Interviewer: The target is a YopX protein domain-containing protein from Clostridia.

Target sequence: MFCLKGYNQMLKKWIEMKILDDGTVLVDDWEHIEEGSIKRYTEQMDMEKKMLWEDDQIVDMQTGKCMIIRFGEYETYCVEEEQIMKNVGFYLETRTGENLPLGNLSGYAKKLEEPIW

Starting nanobody, numbered sequentially along the chain: QVQLVETGGGLVQAGGSLRLSCAASGRTSSIYAIAWFRQAPGTEREFVALIKSGGSTEYADSVKGRFVISRDNDKNMAYLQMNSLKSEDTAIYYCGANSEFHLYGLEKESTYKYWGQGTQVTVSS

Predicted starting complex, target first:
């Protein structure tokens, strides 16, 4: 069971919702949830114990690099297989378009409260 | 609580077109997704296309670019425009409806609680 958040247009606030394995979202008033606002919870927190969600912007406190948390298909190069591998899940998007795995976000990431891009 | 009726099936030559209609009645305001599935003899019911309440659509790879699903909420109707028909499109076409919010899994038959009786589409070569 995974968590989502979405914007409820009637209540004018973000609400958290649970999703079942079959894709059903547990919510009473789905008609009021803004389509396109749905964000997945990474199940991780930043260094300051703030929940990190899909589309959150973070800064790597070791390098200063700013990145966006994404969910979807992304490519990585597998040295062992000597080929590009396709993955589905959370990843970090850099400003240059490079896609990186999440890793342990609480060890390095700080959530940006004001979006850079 | 929701009743669905399909119309528009028939016999058509390969390369031709048909437009299927799905008329919904009852508690239609609760419908999140409407989908078309099809079943040929000896096969399982196969996903064809779906449309969500917000208008977004998904298609099976086998029909992408040839079929167009649409929805008229004022008339409680959904439509499947089928173009460039092939003999492999021959099947009974069913309209299904789901009233619960789903992030994924809307292409699965088990997701749809309400079904019509089906309409036969036969494509001759």
């Amino acid at each position: 069971m995974f968590c989502l958040k979405g914007y409820n247009q009637m209540l004018k606030k973000w609400i958290e919702m649970k999703i079942l394995d079959d894709g059903t979202v547990l919510v009473d008033d789905w008609e009021h949830i803004e389509e396109g606002s749905i964000k997945r919870y990474t199940e991780q927190m930043d260094m300051e114990k703030k929940m990190l969600w899909e589309d959150d912007q973070i800064v790597d406190m070791q390098t200063g690099k700013c990145m966006i948390i994404r969910f979807g298909e992304y490519e990585t190069y597998c040295v062992e297989e000597e080929q590009i591998m396709k993955n589905v899940g959370f990843y970090l998007e850099t400003r240059t378009g490079e896609n990186l795995p999440l890793g342990n976000l609480s060890g390095y990431a700080k959530k940006l409260e004001e979006p850079i891009w | 609580q929701v009743q669905l009726v399909e119309t528009g099936g028939g016999l058509v030559q390969a390369g031709g077109s048909l437009r299927l209609s799905c008329a919904a009645s009852g508690r239609t305001s609760s419908i999140y997704a409407i989908a078309w599935f099809r079943q040929a003899p000896g096969t399982e019911r196969e996903f064809v296309a779906l449309i969500k309440s917000g208008g977004s659509t998904e298609y099976a790879d086998s029909v992408k670019g040839r079929f167009v699903i649409s929805r008229d909420n004022d008339k409680n109707m959904a439509y499947l425009q089928m173009n460039s028909l092939k003999s492999e499109d021959t099947a009974i076409y069913y309209c299904g409806a789901n009233s619960e919010f789903h992030l994924y899994g809307l292409e699965k038959e088990s997701t749809y609680k309400y079904w019509g009786q089906g309409t036969q589409v036969t494509v001759s070569s």

All structures and binding outcomes here are predictions from modeled complexes, with nothing measured.

What does p.Ile31Val do to the binder?

Designer: It is computed to be neutral. This CDR1 residue only grazes the target's Trp30, and valine, one carbon shorter, does the same. The template, our best design so far, remains the starting nanobody.

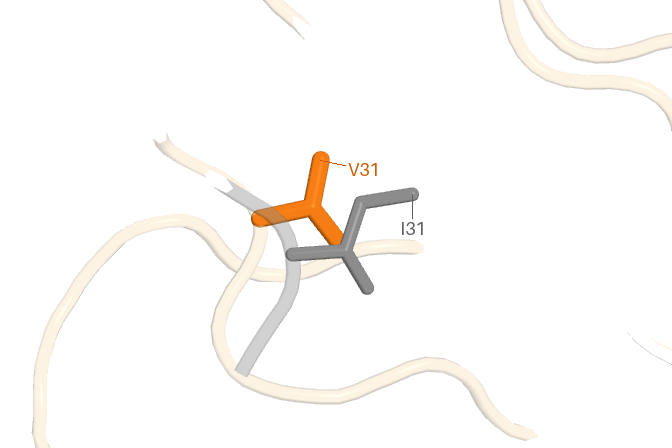
The p.Ile31Val site, with no target residue near enough to draw; close-ups show old side chains in gray, new ones in orange and target residues in blue. Only one of the repeated predictions is pictured each time, with dashes for its possible hydrogen bonds; the discussion ignores those that don't recur across predictions.

Interviewer: What about p.Phe101Val + p.Tyr104Val in CDR3?

Designer: The pair is predicted to diminish binding sharply, and no reliable pose emerges. In the template, Phe101 rests against the target's Val25, Val27, Trp30 and Ile38, while Tyr104 lies along target Ile19 and Asp21 to Gly23. Valines probably cannot cover so much surface, though either mutation could be responsible.

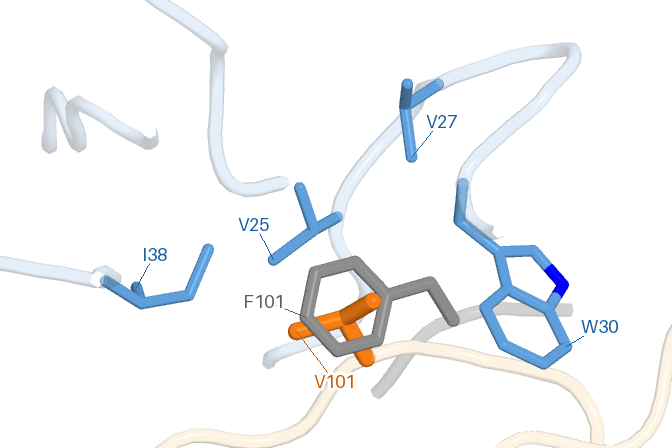
The p.Phe101Val mutation with target Val25, Val27, Trp30 and Ile38.

Interviewer: And p.Leu103Gly, in the same loop?

Designer: It is expected to hurt badly, leaving the binder's placement uncertain. Leu103 contacts the target's Leu4 and Ile19 and makes a backbone hydrogen bond with target Gly23. Glycine removes the hydrophobic side chain and may also loosen the backbone that makes this bond.

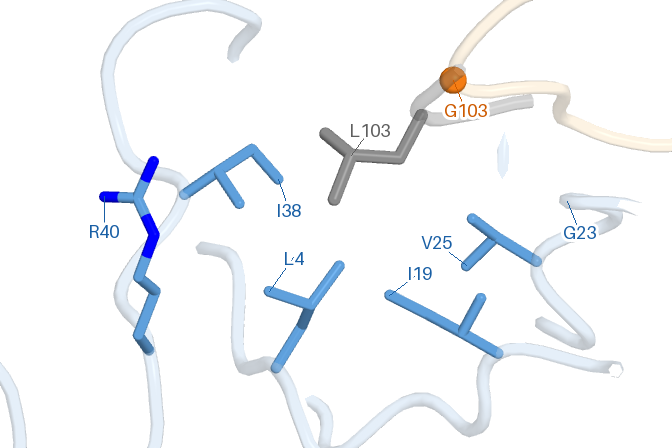
The p.Leu103Gly mutation with target Leu4, Ile19, Gly23, Val25, Ile38 and Arg40.

Interviewer: How does p.Tyr104Gln fare?

Designer: It is far inferior by the score, with no dependable pose. Besides lying along the target's loop, Tyr104 hydrogen-bonds to the backbone of target Leu20 and Asp21. Glutamine can form hydrogen bonds too, so I infer that tyrosine's reach and flat ring matter.

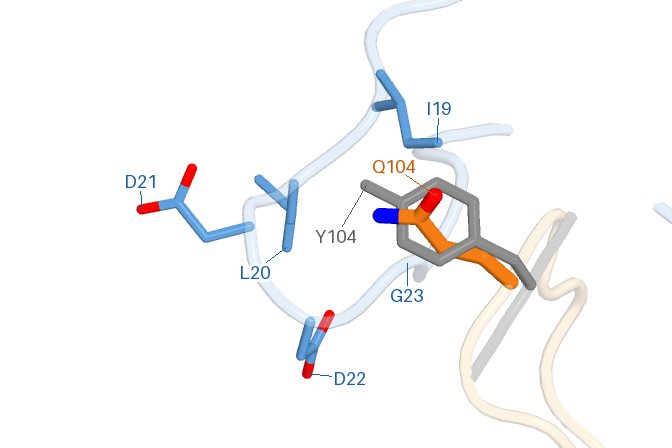
The p.Tyr104Gln mutation with the target loop from Ile19 to Gly23.

Interviewer: What happens next door, with p.Gly105Phe?

Designer: It is computed to be strongly unfavorable, and the complex cannot be modeled with confidence. The binder's Gly105 only brushes target Asp22, so lost contacts explain little. A ring may not fit there, or CDR3 may need a backbone shape that glycine permits.

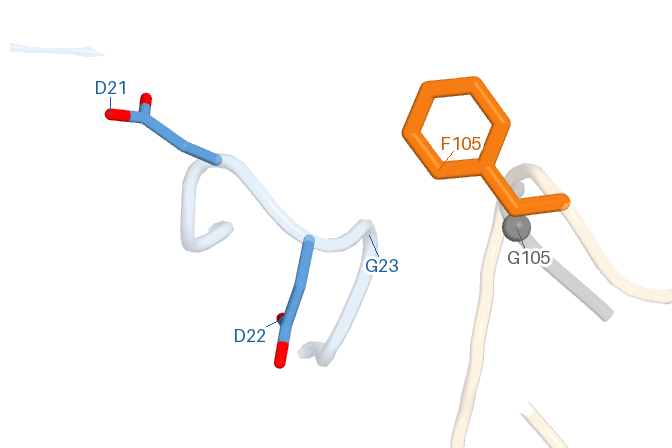
The p.Gly105Phe mutation with target Asp21, Asp22 and Gly23.

Interviewer: Staying in CDR3, what about p.Glu100His + p.His102Thr?

Designer: This candidate is predicted to diminish binding. His100 sits against target Thr24 as the glutamate does. Thr102, however, retains only the contact with target Gly23, losing histidine's packing and hydrogen bond with Thr24. Threonine may be too short, but the pair doesn't isolate that effect.

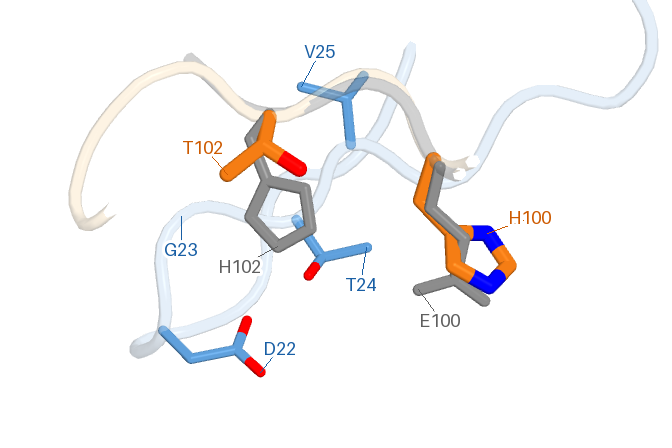
The p.Glu100His + p.His102Thr mutations with target Asp22, Gly23, Thr24 and Val25.

Interviewer: And p.Ile31Arg + p.Tyr32Arg in CDR1?

Designer: They are expected to hurt. Arg31 does reach target Glu31 and hydrogen-bonds to the backbone of target Glu31 and Ile33, while Arg32 takes over tyrosine's contact with target Trp30. The binder's Thr28 and Ser53 also pick up target Glu31 and Glu35, respectively. But Ser53 leaves Trp30, and binder Phe101 leaves target Val27. The new polar contacts may not repay the lost packing.

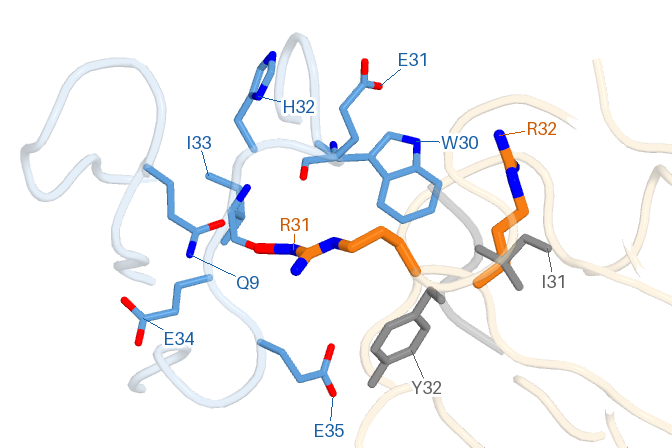
The p.Ile31Arg + p.Tyr32Arg mutations, with the old binder overlaid on the new pose, beside target Trp30 to Glu35.

Interviewer: What does p.Phe101Met do in CDR3?

Designer: It is predicted to boost binding. Methionine keeps the backbone hydrogen bond with target Val25 and the packing against Val25, Val27, Trp30 and Ile38, and it also reaches target Ile33. Its flexible, nonpolar chain may follow this hydrophobic patch better than a rigid ring. This candidate becomes the template.

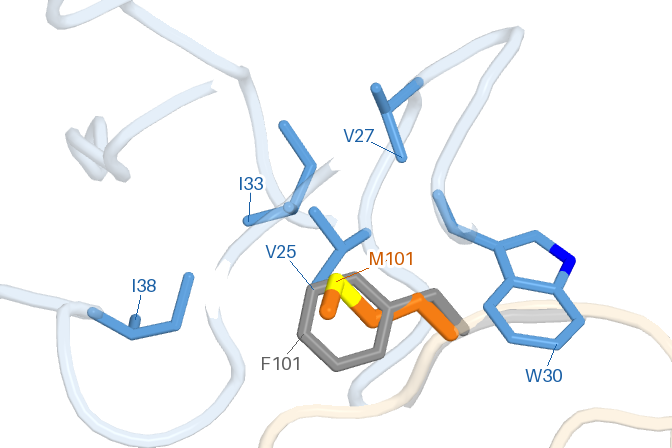
The p.Phe101Met mutation with target Val25, Val27, Trp30, Ile33 and Ile38.

Interviewer: On that template, what about p.Ser29Tyr?

Designer: The two are about level by the score. Serine at this CDR1 position skims the target's Trp30 and Glu31, and tyrosine skims only Trp30. The ring apparently finds little to rest on, and the mutation is not kept.

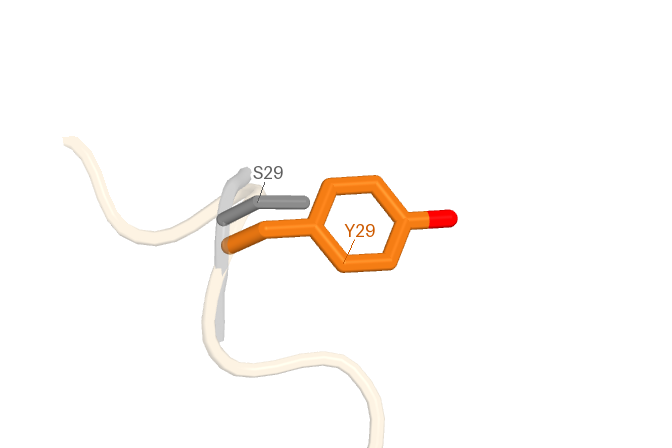
The p.Ser29Tyr site, with no target residue near enough to draw.

Interviewer: How does p.Glu100Arg + p.Tyr104Gly come out?

Designer: It is computed to be highly unfavorable. Arg100 still contacts target Thr24, but Gly104 has no lasting hold on the target. Binder Leu103 gains target Ile38, while Met101 loses target Val27. Removing the tyrosine is the likelier cause, given the glutamine result, although the charge reversal may contribute.

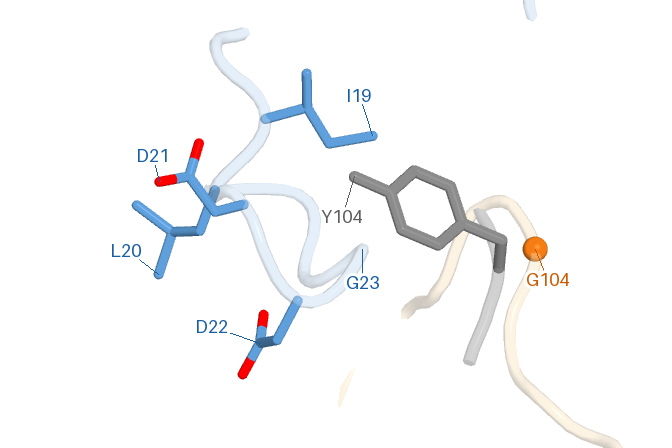
The p.Tyr104Gly mutation with the target loop from Ile19 to Gly23.

Interviewer: And p.His102Asn + p.Tyr104Ile?

Designer: They are expected to hurt severely, and no trustworthy pose is found. Both original CDR3 residues pack and hydrogen-bond along the target's Ile19 to Thr24 stretch. Asparagine is smaller than histidine, and isoleucine lacks tyrosine's ring and hydroxyl, so both grips may weaken at once.

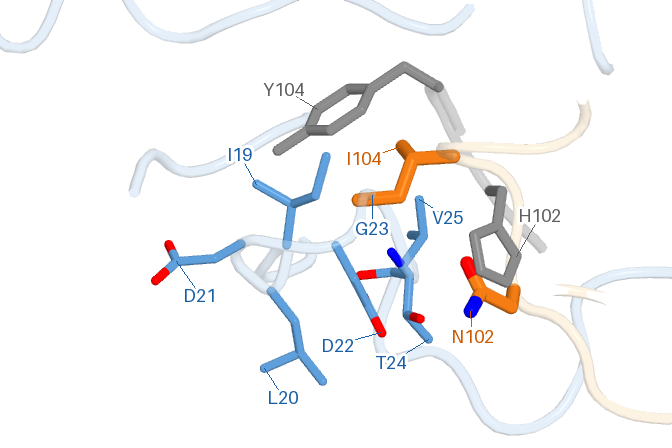
The p.His102Asn + p.Tyr104Ile variant overlaid on the earlier design's pose, with target Ile19 to Val25.

Interviewer: What about p.Ser53Tyr in CDR2 with a CDR3 change, giving p.Ser53Tyr + p.Leu103Val?

Designer: That candidate is inferior by the score. Tyr53 keeps target Trp30, adds Glu35 and hydrogen-bonds to the target's Ile33 backbone, while binder Gly55 bonds to Glu35. Val103 keeps leucine's contacts and adds target Val25. Yet Met101 loses target Ile33, and Tyr104 loses target Ile19. CDR3 may sit less snugly, but the contacts don't clearly explain the result.

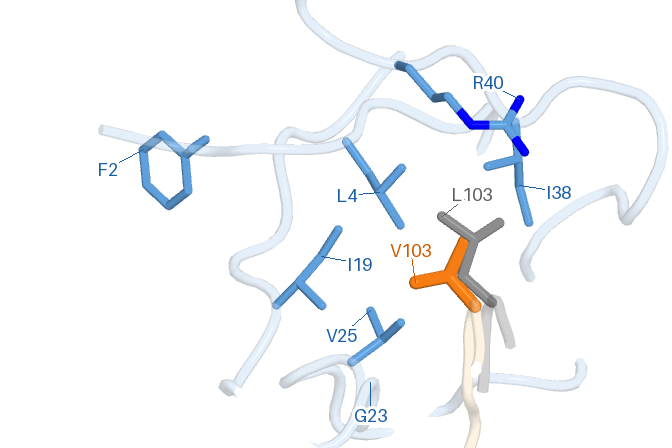
The p.Leu103Val mutation with nearby target residues, including Leu4, Ile19, Gly23 and Val25.

Interviewer: How does p.Ser99Lys + p.Leu103Trp fare in CDR3?

Designer: It is computed to be favorable. Lys99 makes the same backbone hydrogen bond to target Trp30 as serine. Trp103 keeps the target's Leu4, Ile19 and the Gly23 backbone bond, and extends to Ile38 and Arg40. Binder Ser30 also gains a hydrogen bond to target Glu31, though Met101 loses target Ile33.

The broad indole ring plausibly fills this site better, while lysine's charge may suit an acidic target. Neither mutation appears alone, so the credit can't be divided. Both enter the template.

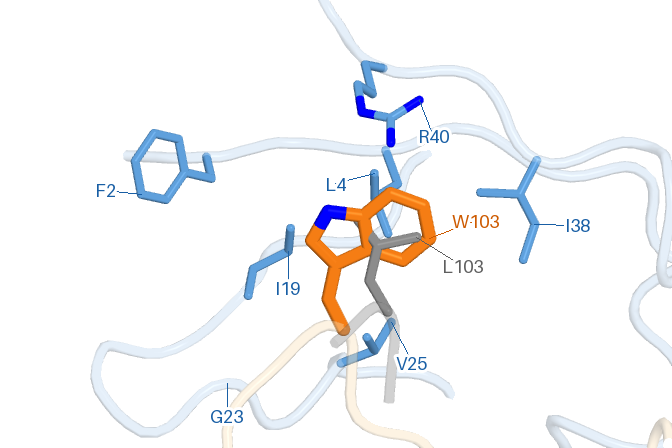
The p.Leu103Trp mutation with nearby target residues, including Leu4, Ile19, Ile38 and Arg40.

Interviewer: What does p.Gly54Val + p.Met101Tyr do?

Designer: Predicted binding diminishes. In CDR2, Val54 stays at the fringe of target Glu35, like glycine. Tyr101 keeps the backbone bond and packing with target Val25, along with Val27 and Trp30, but loses Ile38. A rigid ring with a polar tip may suit this patch poorly, though replacing glycine could also strain CDR2.

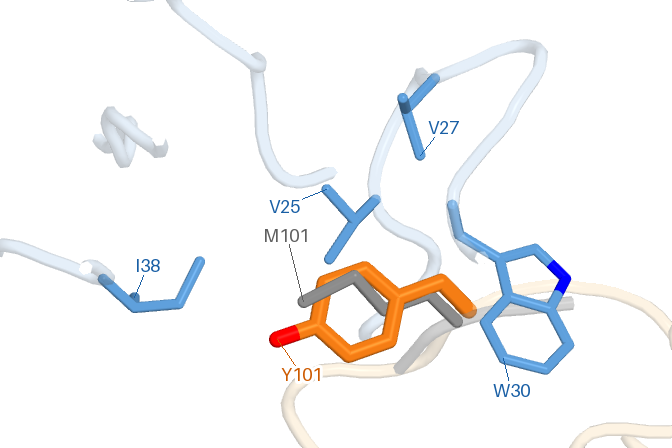
The p.Met101Tyr mutation with target Val25, Val27, Trp30 and Ile38.

Interviewer: And p.His102Leu + p.Trp103Ile?

Designer: The pair is far inferior by the score. Leu102 still touches target Gly23 and Thr24, but its side chain cannot hydrogen-bond. Ile103 holds the target's Leu4, Ile19 and Gly23 while giving up Ile38 and Arg40. Binder Met101 loses target Val27, and Tyr104 loses its bond to target Leu20 and its packing against Asp21. New hydrogen bonds from binder Gly54 and Ser56 to target Glu35 apparently cannot compensate for a looser CDR3.

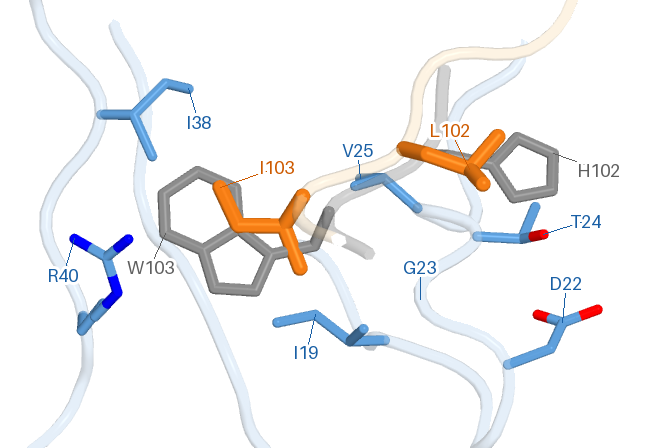
The p.His102Leu + p.Trp103Ile mutations with nearby target residues, including Ile19, Gly23, Thr24, Ile38 and Arg40.

Interviewer: Which design comes out best overall?

Designer: The template carrying p.Ser99Lys + p.Phe101Met + p.Leu103Trp. It is far superior to the starting nanobody by the score, although confidence in its modeled interface is only moderate.

Final sequence: QVQLVETGGGLVQAGGSLRLSCAASGRTSSIYAIAWFRQAPGTEREFVALIKSGGSTEYADSVKGRFVISRDNDKNMAYLQMNSLKSEDTAIYYCGANKEMHWYGLEKESTYKYWGQGTQVTVSS

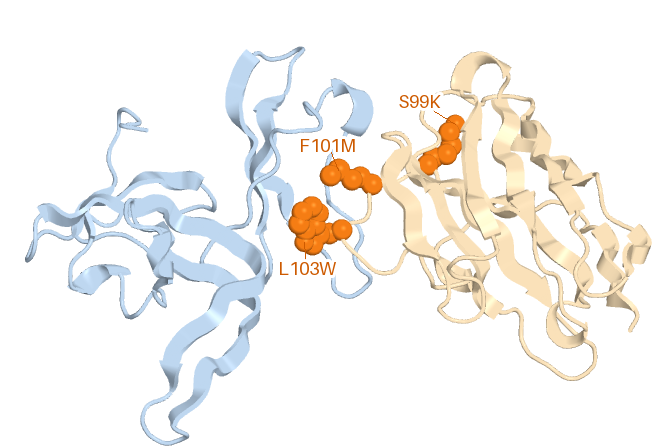
The final complex, with the target in pale blue, the binder in pale orange and the side chains that differ from the start as orange spheres.

Interviewer: So what does this target want from a binder?

Designer: The predictions favor an interface carried by CDR3 positions 99 to 104, with backbone hydrogen bonds to the target's Gly23, Val25 and Trp30. At binder position 101, they favor flexible, hydrophobic methionine against target Val25, Val27, Trp30 and Ile38. At 103, they favor a large hydrophobic side chain, with tryptophan spanning target Leu4, Ile19, Ile38 and Arg40, though its advantage appears only alongside Lys99. They also favor keeping His102 for its hydrogen bond to target Thr24, Tyr104 for its ring and its bonds to the target's Leu20 and Asp21 backbone, and glycine at 105.

The predictions argue against shrinking position 103, replacing Tyr104 or adding bulk at 105. Every candidate that replaces His102 also does worse, though always with a second mutation. The single changes at the CDR1 edge make little difference, and extra polar contacts from CDR1 or CDR2 are not expected to make up for lost CDR3 packing.